Tuning a nanobody against a Pacificibacter pyrophosphokinase

The target is 2-amino-4-hydroxy-6-hydroxymethyldihydropteridine pyrophosphokinase from Pacificibacter.

Target sequence: MLRDKSLQFAKNRVVFAFGGNLESSIGSVDDTIVSAIDTLVSLGSHVVARSRFYETPCFPAGAGPDYINLVAVVDTPHSPDDLLTQLHEVEVKFGRARQVRWAGRTLDIDILSYENRIFPDLDTYNHWKDLPVQAQMQNAPTGLILPHPRIQDRGFVLIPLCDVYPDWIHPVSGKTAQMLCDALPISETQGIKPL

Starting nanobody, numbered sequentially along the chain: QVQLQESGGGLVQTGGSLRLSCKASGRPLRNFNMAWSRQAPGKQREFVASITRFLNIEYYSGSVKGRFTVSRDNAKETVYLQMNDLKPEDSAVYYCAASKYSDFGDLGDGVAYWGRGTQVTVSS

Here is the predicted structure of the unmutated complex.
Amino acid sequence: MLRDKSLQFAKNRVVFAFGGNLESSIGSVDDTIVSAIDTLVSLGSHVVARSRFYETPCFPAGAGPDYINLVAVVDTPHSPDDLLTQLHEVEVKFGRARQVRWAGRTLDIDILSYENRIFPDLDTYNHWKDLPVQAQMQNAPTGLILPHPRIQDRGFVLIPLCDVYPDWIHPVSGKTAQMLCDALPISETQGIKPL
Amino acid sequence: QVQLQESGGGLVQTGGSLRLSCKASGRPLRNFNMAWSRQAPGKQREFVASITRFLNIEYYSGSVKGRFTVSRDNAKETVYLQMNDLKPEDSAVYYCAASKYSDFGDLGDGVAYWGRGTQVTVSS
Repeated sequence: MLRDKSLQFAKNRVVFAFGGNLESSIGSVDDTIVSAIDTLVSLGSHVVARSRFYETPCFPAGAGPDYINLVAVVDTPHSPDDLLTQLHEVEVKFGRARQVRWAGRTLDIDILSYENRIFPDLDTYNHWKDLPVQAQMQNAPTGLILPHPRIQDRGFVLIPLCDVYPDWIHPVSGKTAQMLCDALPISETQGIKPL
Repeated sequence: QVQLQESGGGLVQTGGSLRLSCKASGRPLRNFNMAWSRQAPGKQREFVASITRFLNIEYYSGSVKGRFTVSRDNAKETVYLQMNDLKPEDSAVYYCAASKYSDFGDLGDGVAYWGRGTQVTVSS
């Protein structure tokens, strides 16, 4: 039987990246990520697939504990702005650690893609994608950029993405997640391992 | 267009309690971050408490933290402020506010709609 037509009409395919390297008020990093996903589900999103957890080396070495990363594919009735608000609230909910908060992350959630949208426009996307490394360290976008401008550069995103959505098509480059992952240098994949 | 109507104010003794309500109409309460502010005579309006749209995360000014509790009931289209251990300095007109924006550090900039206010007077 068909699903509720109102939900199908508002249903949008979204890819999220989750990460963290500090325990939260509820416990371990992986439990925190599960709780964050459950919270998004309680707000109306539906999980289509989620990757394995991956351990990713913290850079620079010794800066903090290694990261746990996961990618989830969801269908959601929510707009990009409402999702961004939800993610910020989820990060606040789980963001206080027993340790020094500024040194690491209990939870970091990125929207990697929302359907095939390029937002706010291609020129703005390219500006952020093409920033030199120096400027990237000094500047952050003030608003949502879709798709995430760093996807093609990050093993800790692409490796778990390929677990669940290897045929995902980057809306700007036209390359699949698998093609992007295969193009990564060893420096970006070394040490990333499933848990 | 949202209309906000506060109620529950009144005269109360030091150490007492009051519960304020803010009824929303026009658009669903679930679409908004909600806040309480107050203004005493001769003073600027100041932030009291807020509650976020999706997860009901609560924020409080330092002067009321531990004594006041904000909550919302989206089914009843109502936001509440439970005020315990009231002090004379809590005397003010209390305003309910609704905002689409998630910035609750400074209510003056993000607020889309204000209620008419309800008077709270705390006697010694």

All structures and outcomes here are computed predictions, not experimental measurements.

Does F32Y/N33A/F104Y compromise recognition of the target? Result: no, predicted recognition improves.

In the binder's CDR3 loop, Phe104 has no lasting contact, whereas Tyr104 hydrogen bonds to the backbone of target His88 and rests against His88 and Val92. Binder Ser102 gains a hydrogen bond to target Glu89. In CDR1, Ala33 gives up a faint touch on that glutamate, and position 32 stays unengaged. No one substitution can take the credit here. All three carry forward into the parent sequence, the best design so far.

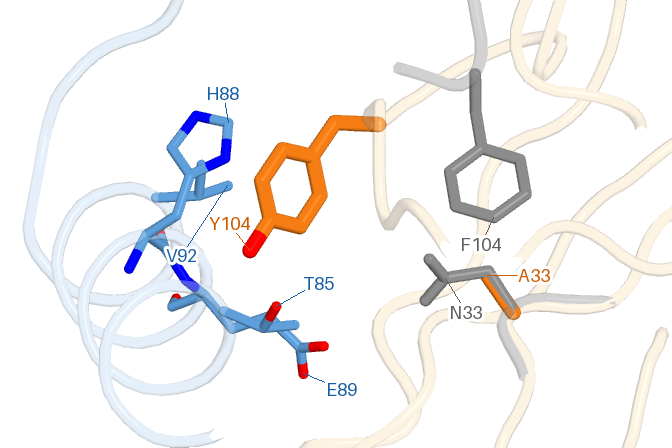
F104Y and N33A near target Thr85, His88, Glu89 and Val92 (blue), with old side chains (gray) overlaid on the new (orange). Here and below, any dashes link polar atoms that lie close in one sampled model; a bond that most other predictions lack is treated as absent in the text.

How does R53Y/L55Y/Y104N compare with the parent sequence in affinity? Result: it is predicted to fall far short.

In the parent's CDR2, Arg53 forms a salt bridge with target Asp82, and Leu55 nestles among target Thr39, Leu43, Glu89, Val90 and Lys93. The candidate has no reliable binding arrangement. Lost charge, crowding at 55 and the missing ring at 104 could each contribute.

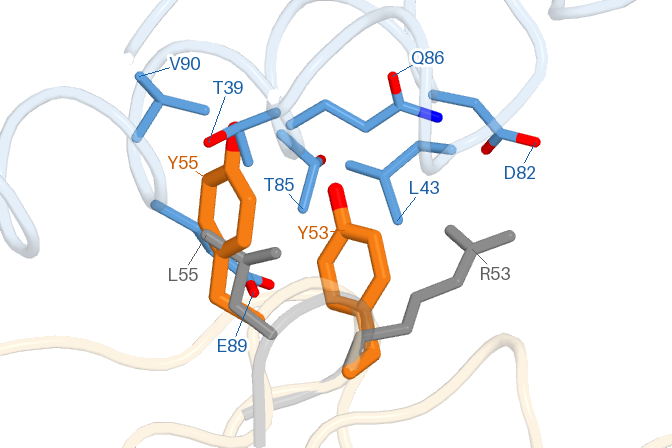
L55Y and R53Y overlaid on the parent's pose, near target Leu43, Asp82 and Glu89.

Is this binder improved by T52G/L55D/Y104V? Result: it appears not; predicted binding worsens sharply.

The parent's Thr52 hydrogen bonds to target Glu89, and glycine has no side chain to do so. Aspartate at 55 would bring negative charge to a largely hydrophobic patch beside that glutamate, and valine removes the ring at 104. The candidate cannot be placed with confidence, so these remain possible causes.

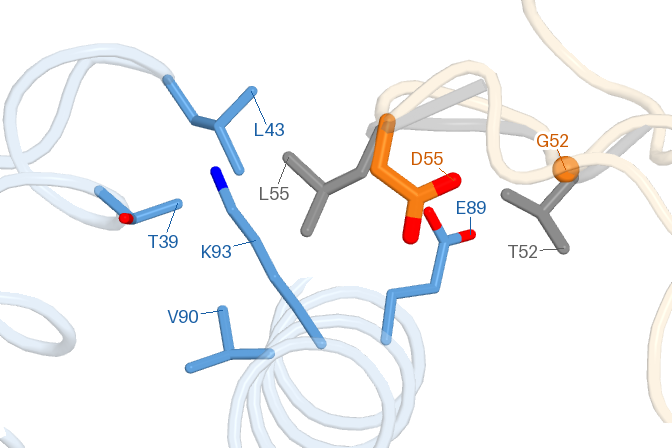
L55D and T52G overlaid on the parent's pose, near target Leu43, Glu89 and Val90.

Would R53H be a step backward? Result: yes, modelled binding worsens.

Binder His53 keeps the backbone hydrogen bond to target Glu89 and leans on Thr85, but loses the salt bridge to Asp82. Shorter and mostly uncharged, histidine is probably a poor partner for that acid. Binder Ser102 also loses its hydrogen bond, and Tyr104 its contact with target Val92.

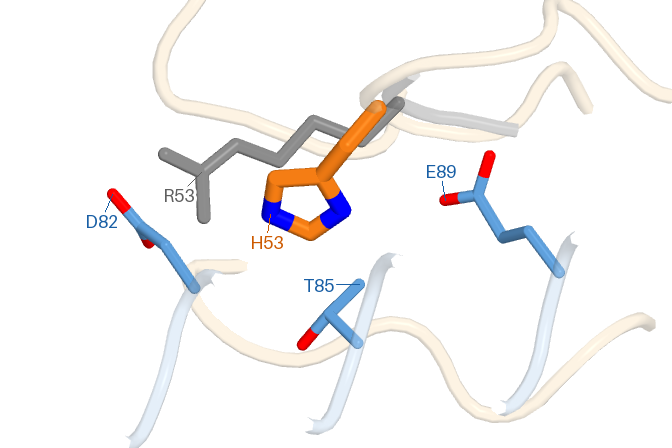
R53H with target Asp82, Thr85 and Glu89.

Does S102F compromise recognition? Result: no, predicted recognition is essentially unaffected.

Binder Ser102 hydrogen bonds to target Glu89, while Phe102 finds no steady partner. Binder Tyr104 also stops packing against target His88. Both contacts seem dispensable, but with no gain the parent sequence stays.

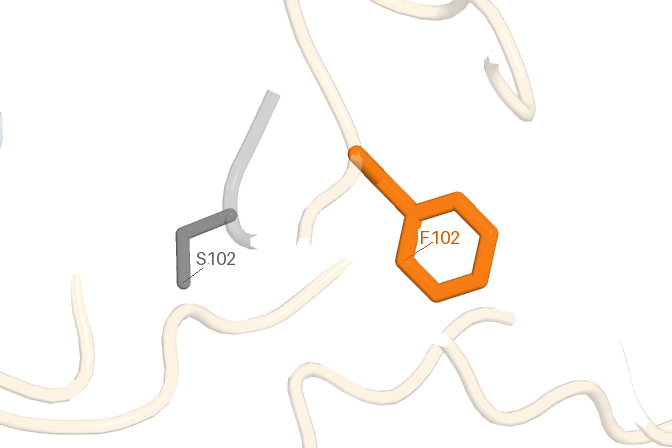
S102F with the old binder overlaid on the new pose and no target residue close enough to draw.

How does S102H compare with the parent sequence? Result: the two match closely in predicted affinity.

Binder His102 trades serine's bond to target Glu89 for a hydrogen bond and packing with Thr85, one helical turn away. The exchange looks even and is not kept.

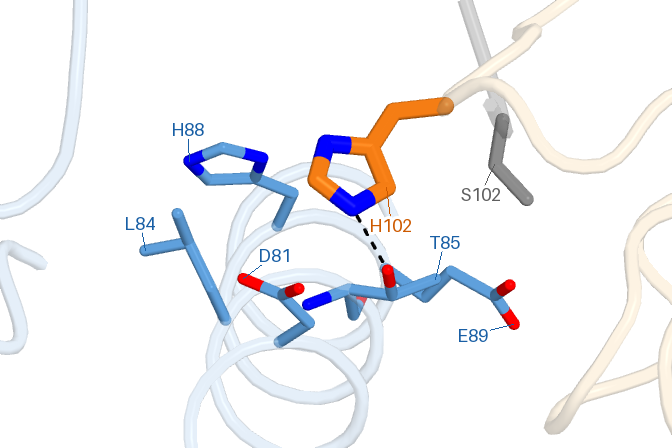
S102H with target Asp81, Leu84, Thr85, His88 and Glu89.

Is the binder improved by I57Y? Result: it appears not; computed binding is far worse.

The parent's Ile57, in CDR2, lies against target Glu89 and Val92. With tyrosine, no convincing complex emerges. A compact, branched side chain suits a valine neighbour, and the long aromatic one may simply not fit.

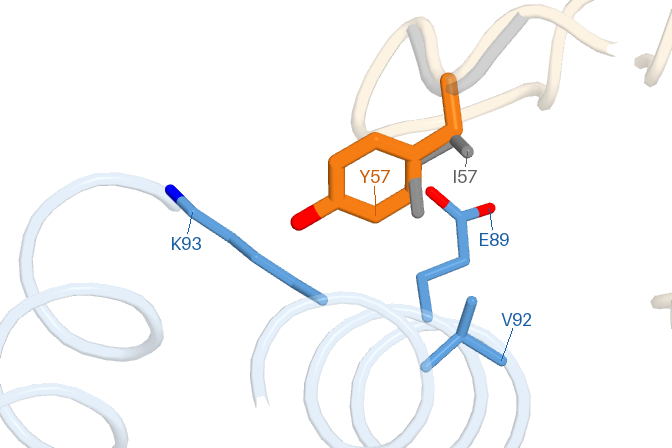
I57Y overlaid on the parent's pose, near target Glu89, Val92 and Lys93.

Would T52R/I57R/Y104R set the binder back? Result: yes, predicted binding worsens greatly.

The three parent residues cover target His88, Glu89 and Val92. Arginine might seem attractive near a glutamate, yet this candidate has no dependable pose. Three long, charged side chains probably cannot reproduce the close packing, and target Lys93 may repel them.

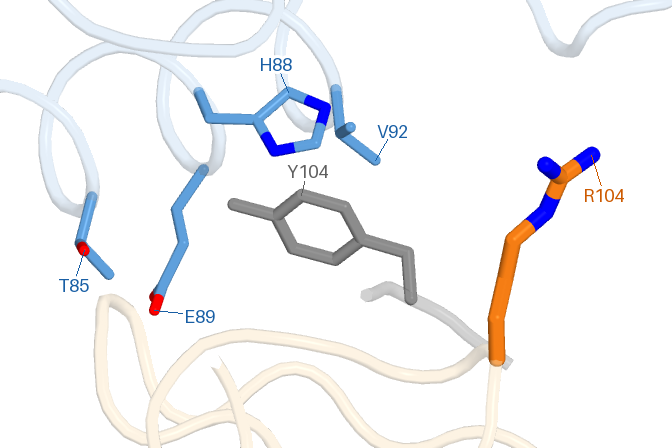
Y104R overlaid on the parent's pose, near target His88, Glu89 and Val92.

Does Y104F compromise recognition? Result: no, modelled recognition is about the same.

Removing the hydroxyl costs binder residue 104 its contacts with target His88 and Val92, and binder Ser102 loses its hydrogen bond. Since this reversal matters so little, the earlier gain may owe more to F32Y, N33A or both, though their contacts do not explain it. The parent keeps Tyr104.

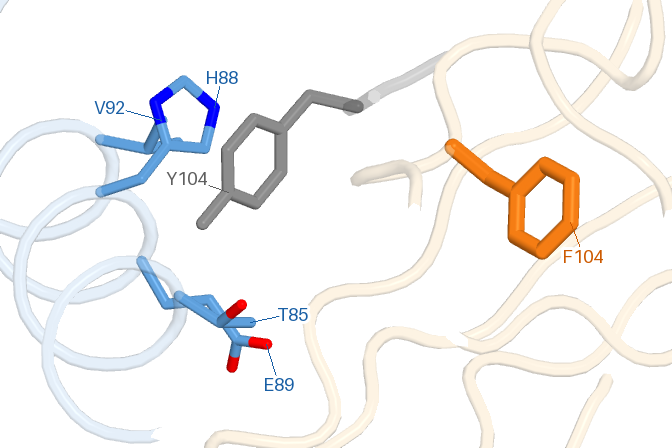
Y104F with target Thr85, His88, Glu89 and Val92.

How does T52S/L55F/Y104F compare with the parent sequence? Result: its predicted affinity falls short.

Binder Ser52 preserves threonine's hydrogen bond and packing with target Glu89. Binder Phe55 gains target Gln86 but loses Lys93, Phe104 retains only target Val92, and binder Ile57 slips off that valine. Y104F alone is neutral, so suspicion falls on the CDR2 substitutions.

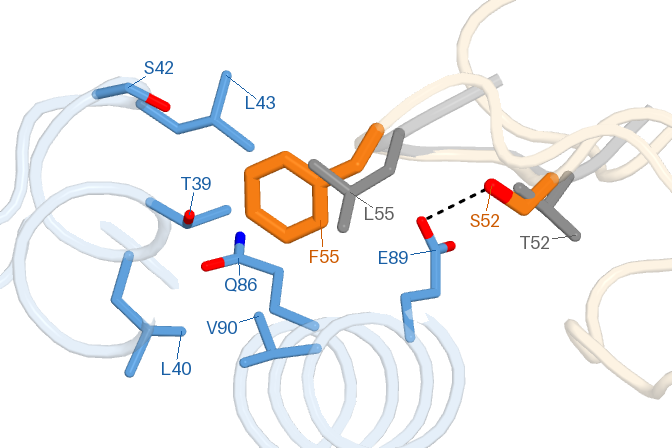
L55F and T52S with target Thr39, Leu43, Gln86, Glu89 and Val90.

Is the binder improved by F54H? Result: apparently not; expected binding weakens.

In CDR2, Phe54 spreads across target Leu43, Asp82, Thr85, Gln86 and Glu89. Histidine keeps most of this, including the backbone bond to Glu89, and adds a hydrogen bond to Thr85 while losing Asp82. The new bond apparently cannot make up for a smaller, more polar ring.

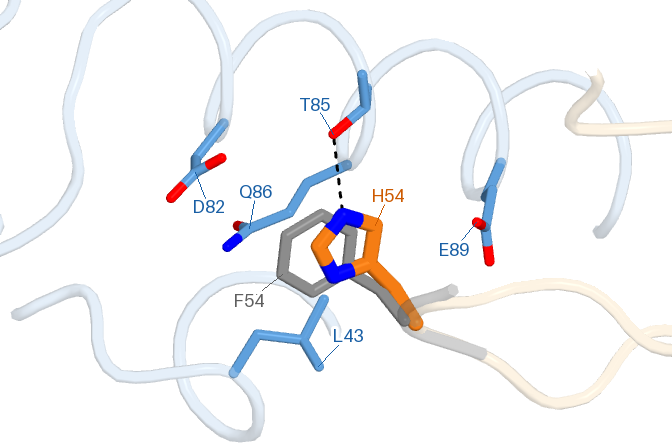
F54H with target Leu43, Asp82, Thr85, Gln86 and Glu89.

Would T52H be a step backward? Result: yes, a large one in predicted binding.

Binder Thr52 both touches and hydrogen bonds to target Glu89. Histidine can also form hydrogen bonds, but this substitution alone leaves no trustworthy pose, suggesting that the space is too tight for a ring.

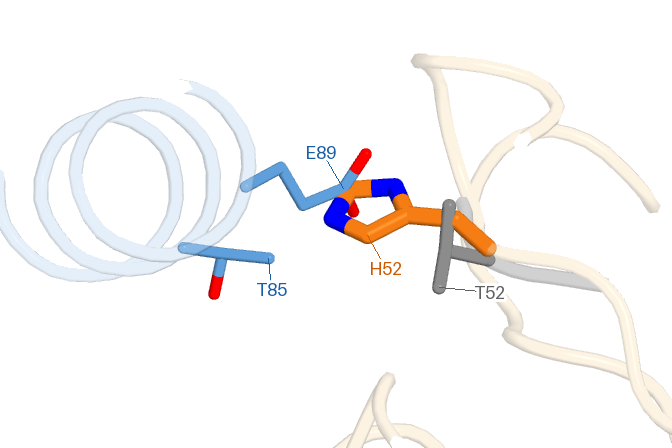
T52H overlaid on the parent's pose, near target Thr85 and Glu89.

Does L55F compromise recognition? Result: yes, predicted recognition suffers.

Compared with leucine, binder Phe55 reaches target Leu40 and Gln86 but leaves Lys93. Meanwhile, binder Ile57 and Tyr104 lose their packing against target Val92 and His88, respectively. The bulkier ring may make its own contacts at the expense of the surrounding fit.

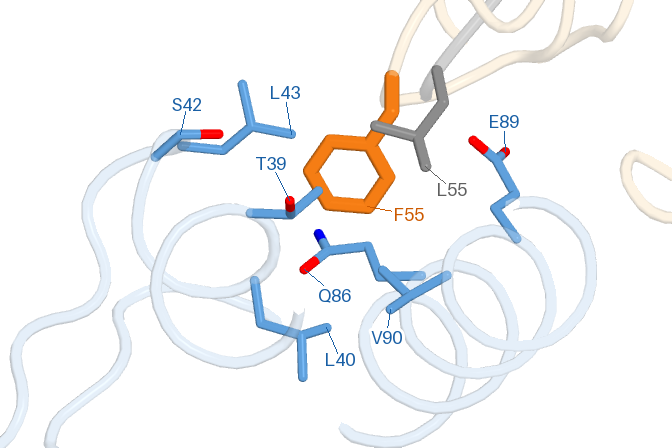
L55F with target Thr39, Leu40, Leu43, Gln86, Glu89 and Val90.

How does Y101K compare with the parent sequence? Result: it outperforms the parent in predicted affinity.

Neither tyrosine nor lysine at this CDR3 position holds a steady contact, and binder Tyr104 actually loses its packing against target His88 and Val92. The contacts do not explain the gain, although longer-range attraction to the target's acidic residues is conceivable. Y101K joins the parent sequence.

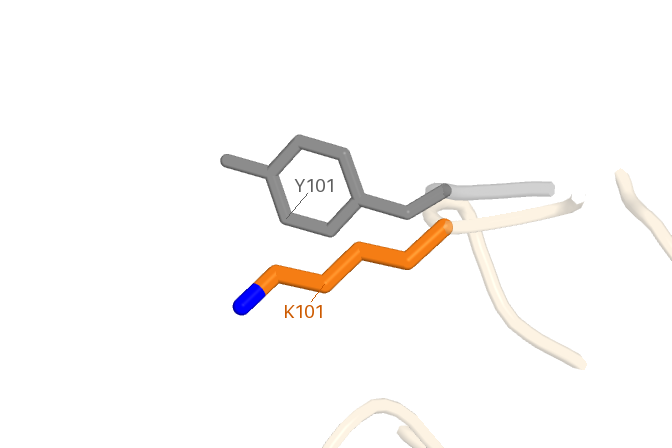
Y101K, with no target residue close enough to draw.

Is the binder improved by F54T/Y59S/S102D? Result: it appears not; modelled binding is much worse.

No credible pose is found. Threonine removes the broad ring of binder Phe54, serine replaces a Tyr59 that only grazes target Val92, and aspartate puts an acid where binder Ser102 bonds to target Glu89. Lost packing and charge repulsion are both plausible, but cannot be separated.

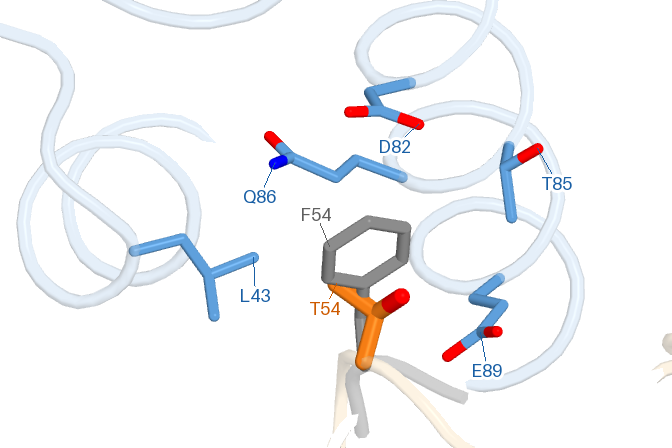
F54T with target Leu43, Asp82, Thr85, Gln86 and Glu89.

Would T52R set the binder back? Result: yes, predicted binding drops steeply.

Threonine's close hydrogen bond to target Glu89 gives way to a complex that cannot be modelled confidently. As with histidine, size is the likely obstacle, even with a complementary charge.

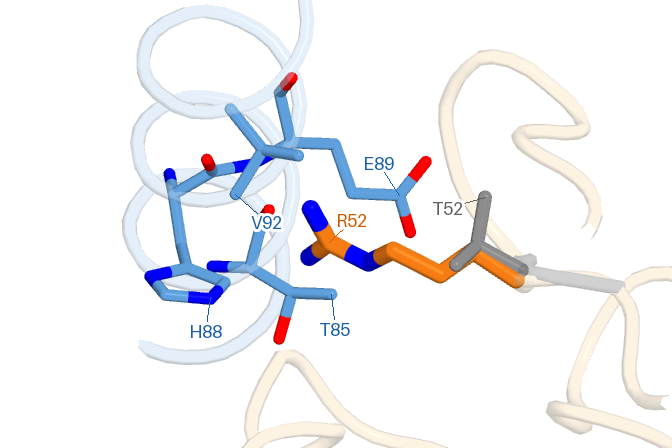
T52R overlaid on the parent's pose, near target Thr85, His88, Glu89 and Val92.

Does S102F compromise recognition now that the binder carries Lys101? Result: no, predicted recognition hardly changes.

Once again, binder Phe102 gives up serine's hydrogen bond to target Glu89 and makes no lasting contact in return, which supports the view that this bond is optional. The parent keeps serine.

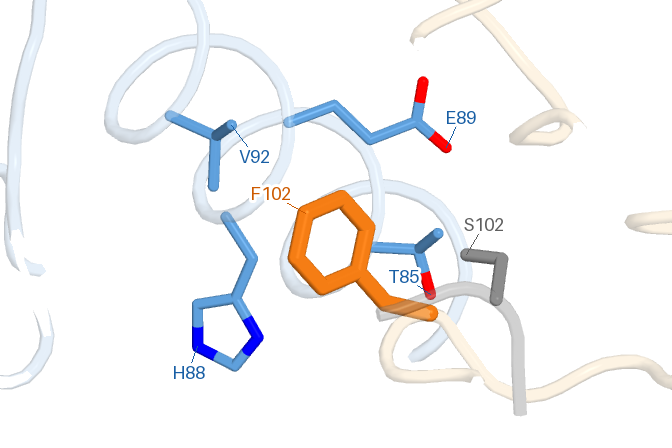
S102F with target Thr85, His88, Glu89 and Val92.

The best design overall carries F32Y/N33A/Y101K/F104Y. It is predicted to bind far better than the starting nanobody, with moderate confidence in the modelled interface.

Final sequence: QVQLQESGGGLVQTGGSLRLSCKASGRPLRNYAMAWSRQAPGKQREFVASITRFLNIEYYSGSVKGRFTVSRDNAKETVYLQMNDLKPEDSAVYYCAASKKSDYGDLGDGVAYWGRGTQVTVSS

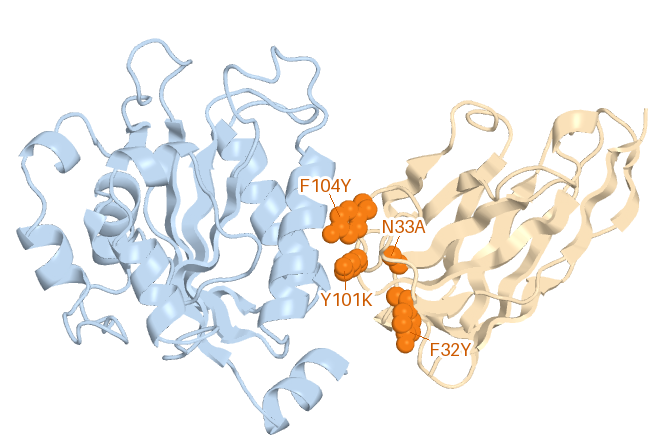
The whole complex, with the target pale blue, the binder pale orange and the F32Y/N33A/Y101K/F104Y side chains as orange spheres.

The predictions favor a binder whose CDR2 fits closely against the helical surface around target Glu89, which takes hydrogen bonds from binder Thr52 and the backbone of residues 53 to 55. They favor a small hydroxyl side chain at binder position 52, arginine at 53 to pair with target Asp82, and a hydrophobic ring at 54. Compact aliphatic side chains complete the fit, with binder Leu55 against target Leu43 and Val90, and binder Ile57 against target Val92. The changes to avoid are bulk at 52, histidine at 53 or 54, and aromatic rings at 55 or 57.

There is more freedom outside CDR2. Binder position 102 accepts serine, histidine or phenylalanine, and 104 accepts tyrosine or phenylalanine. The predictions also favor Lys101 and, less directly, the Tyr32 and Ala33 pair, although none holds a steady target contact. They point toward preserving CDR2 and seeking gains in the loops beside it.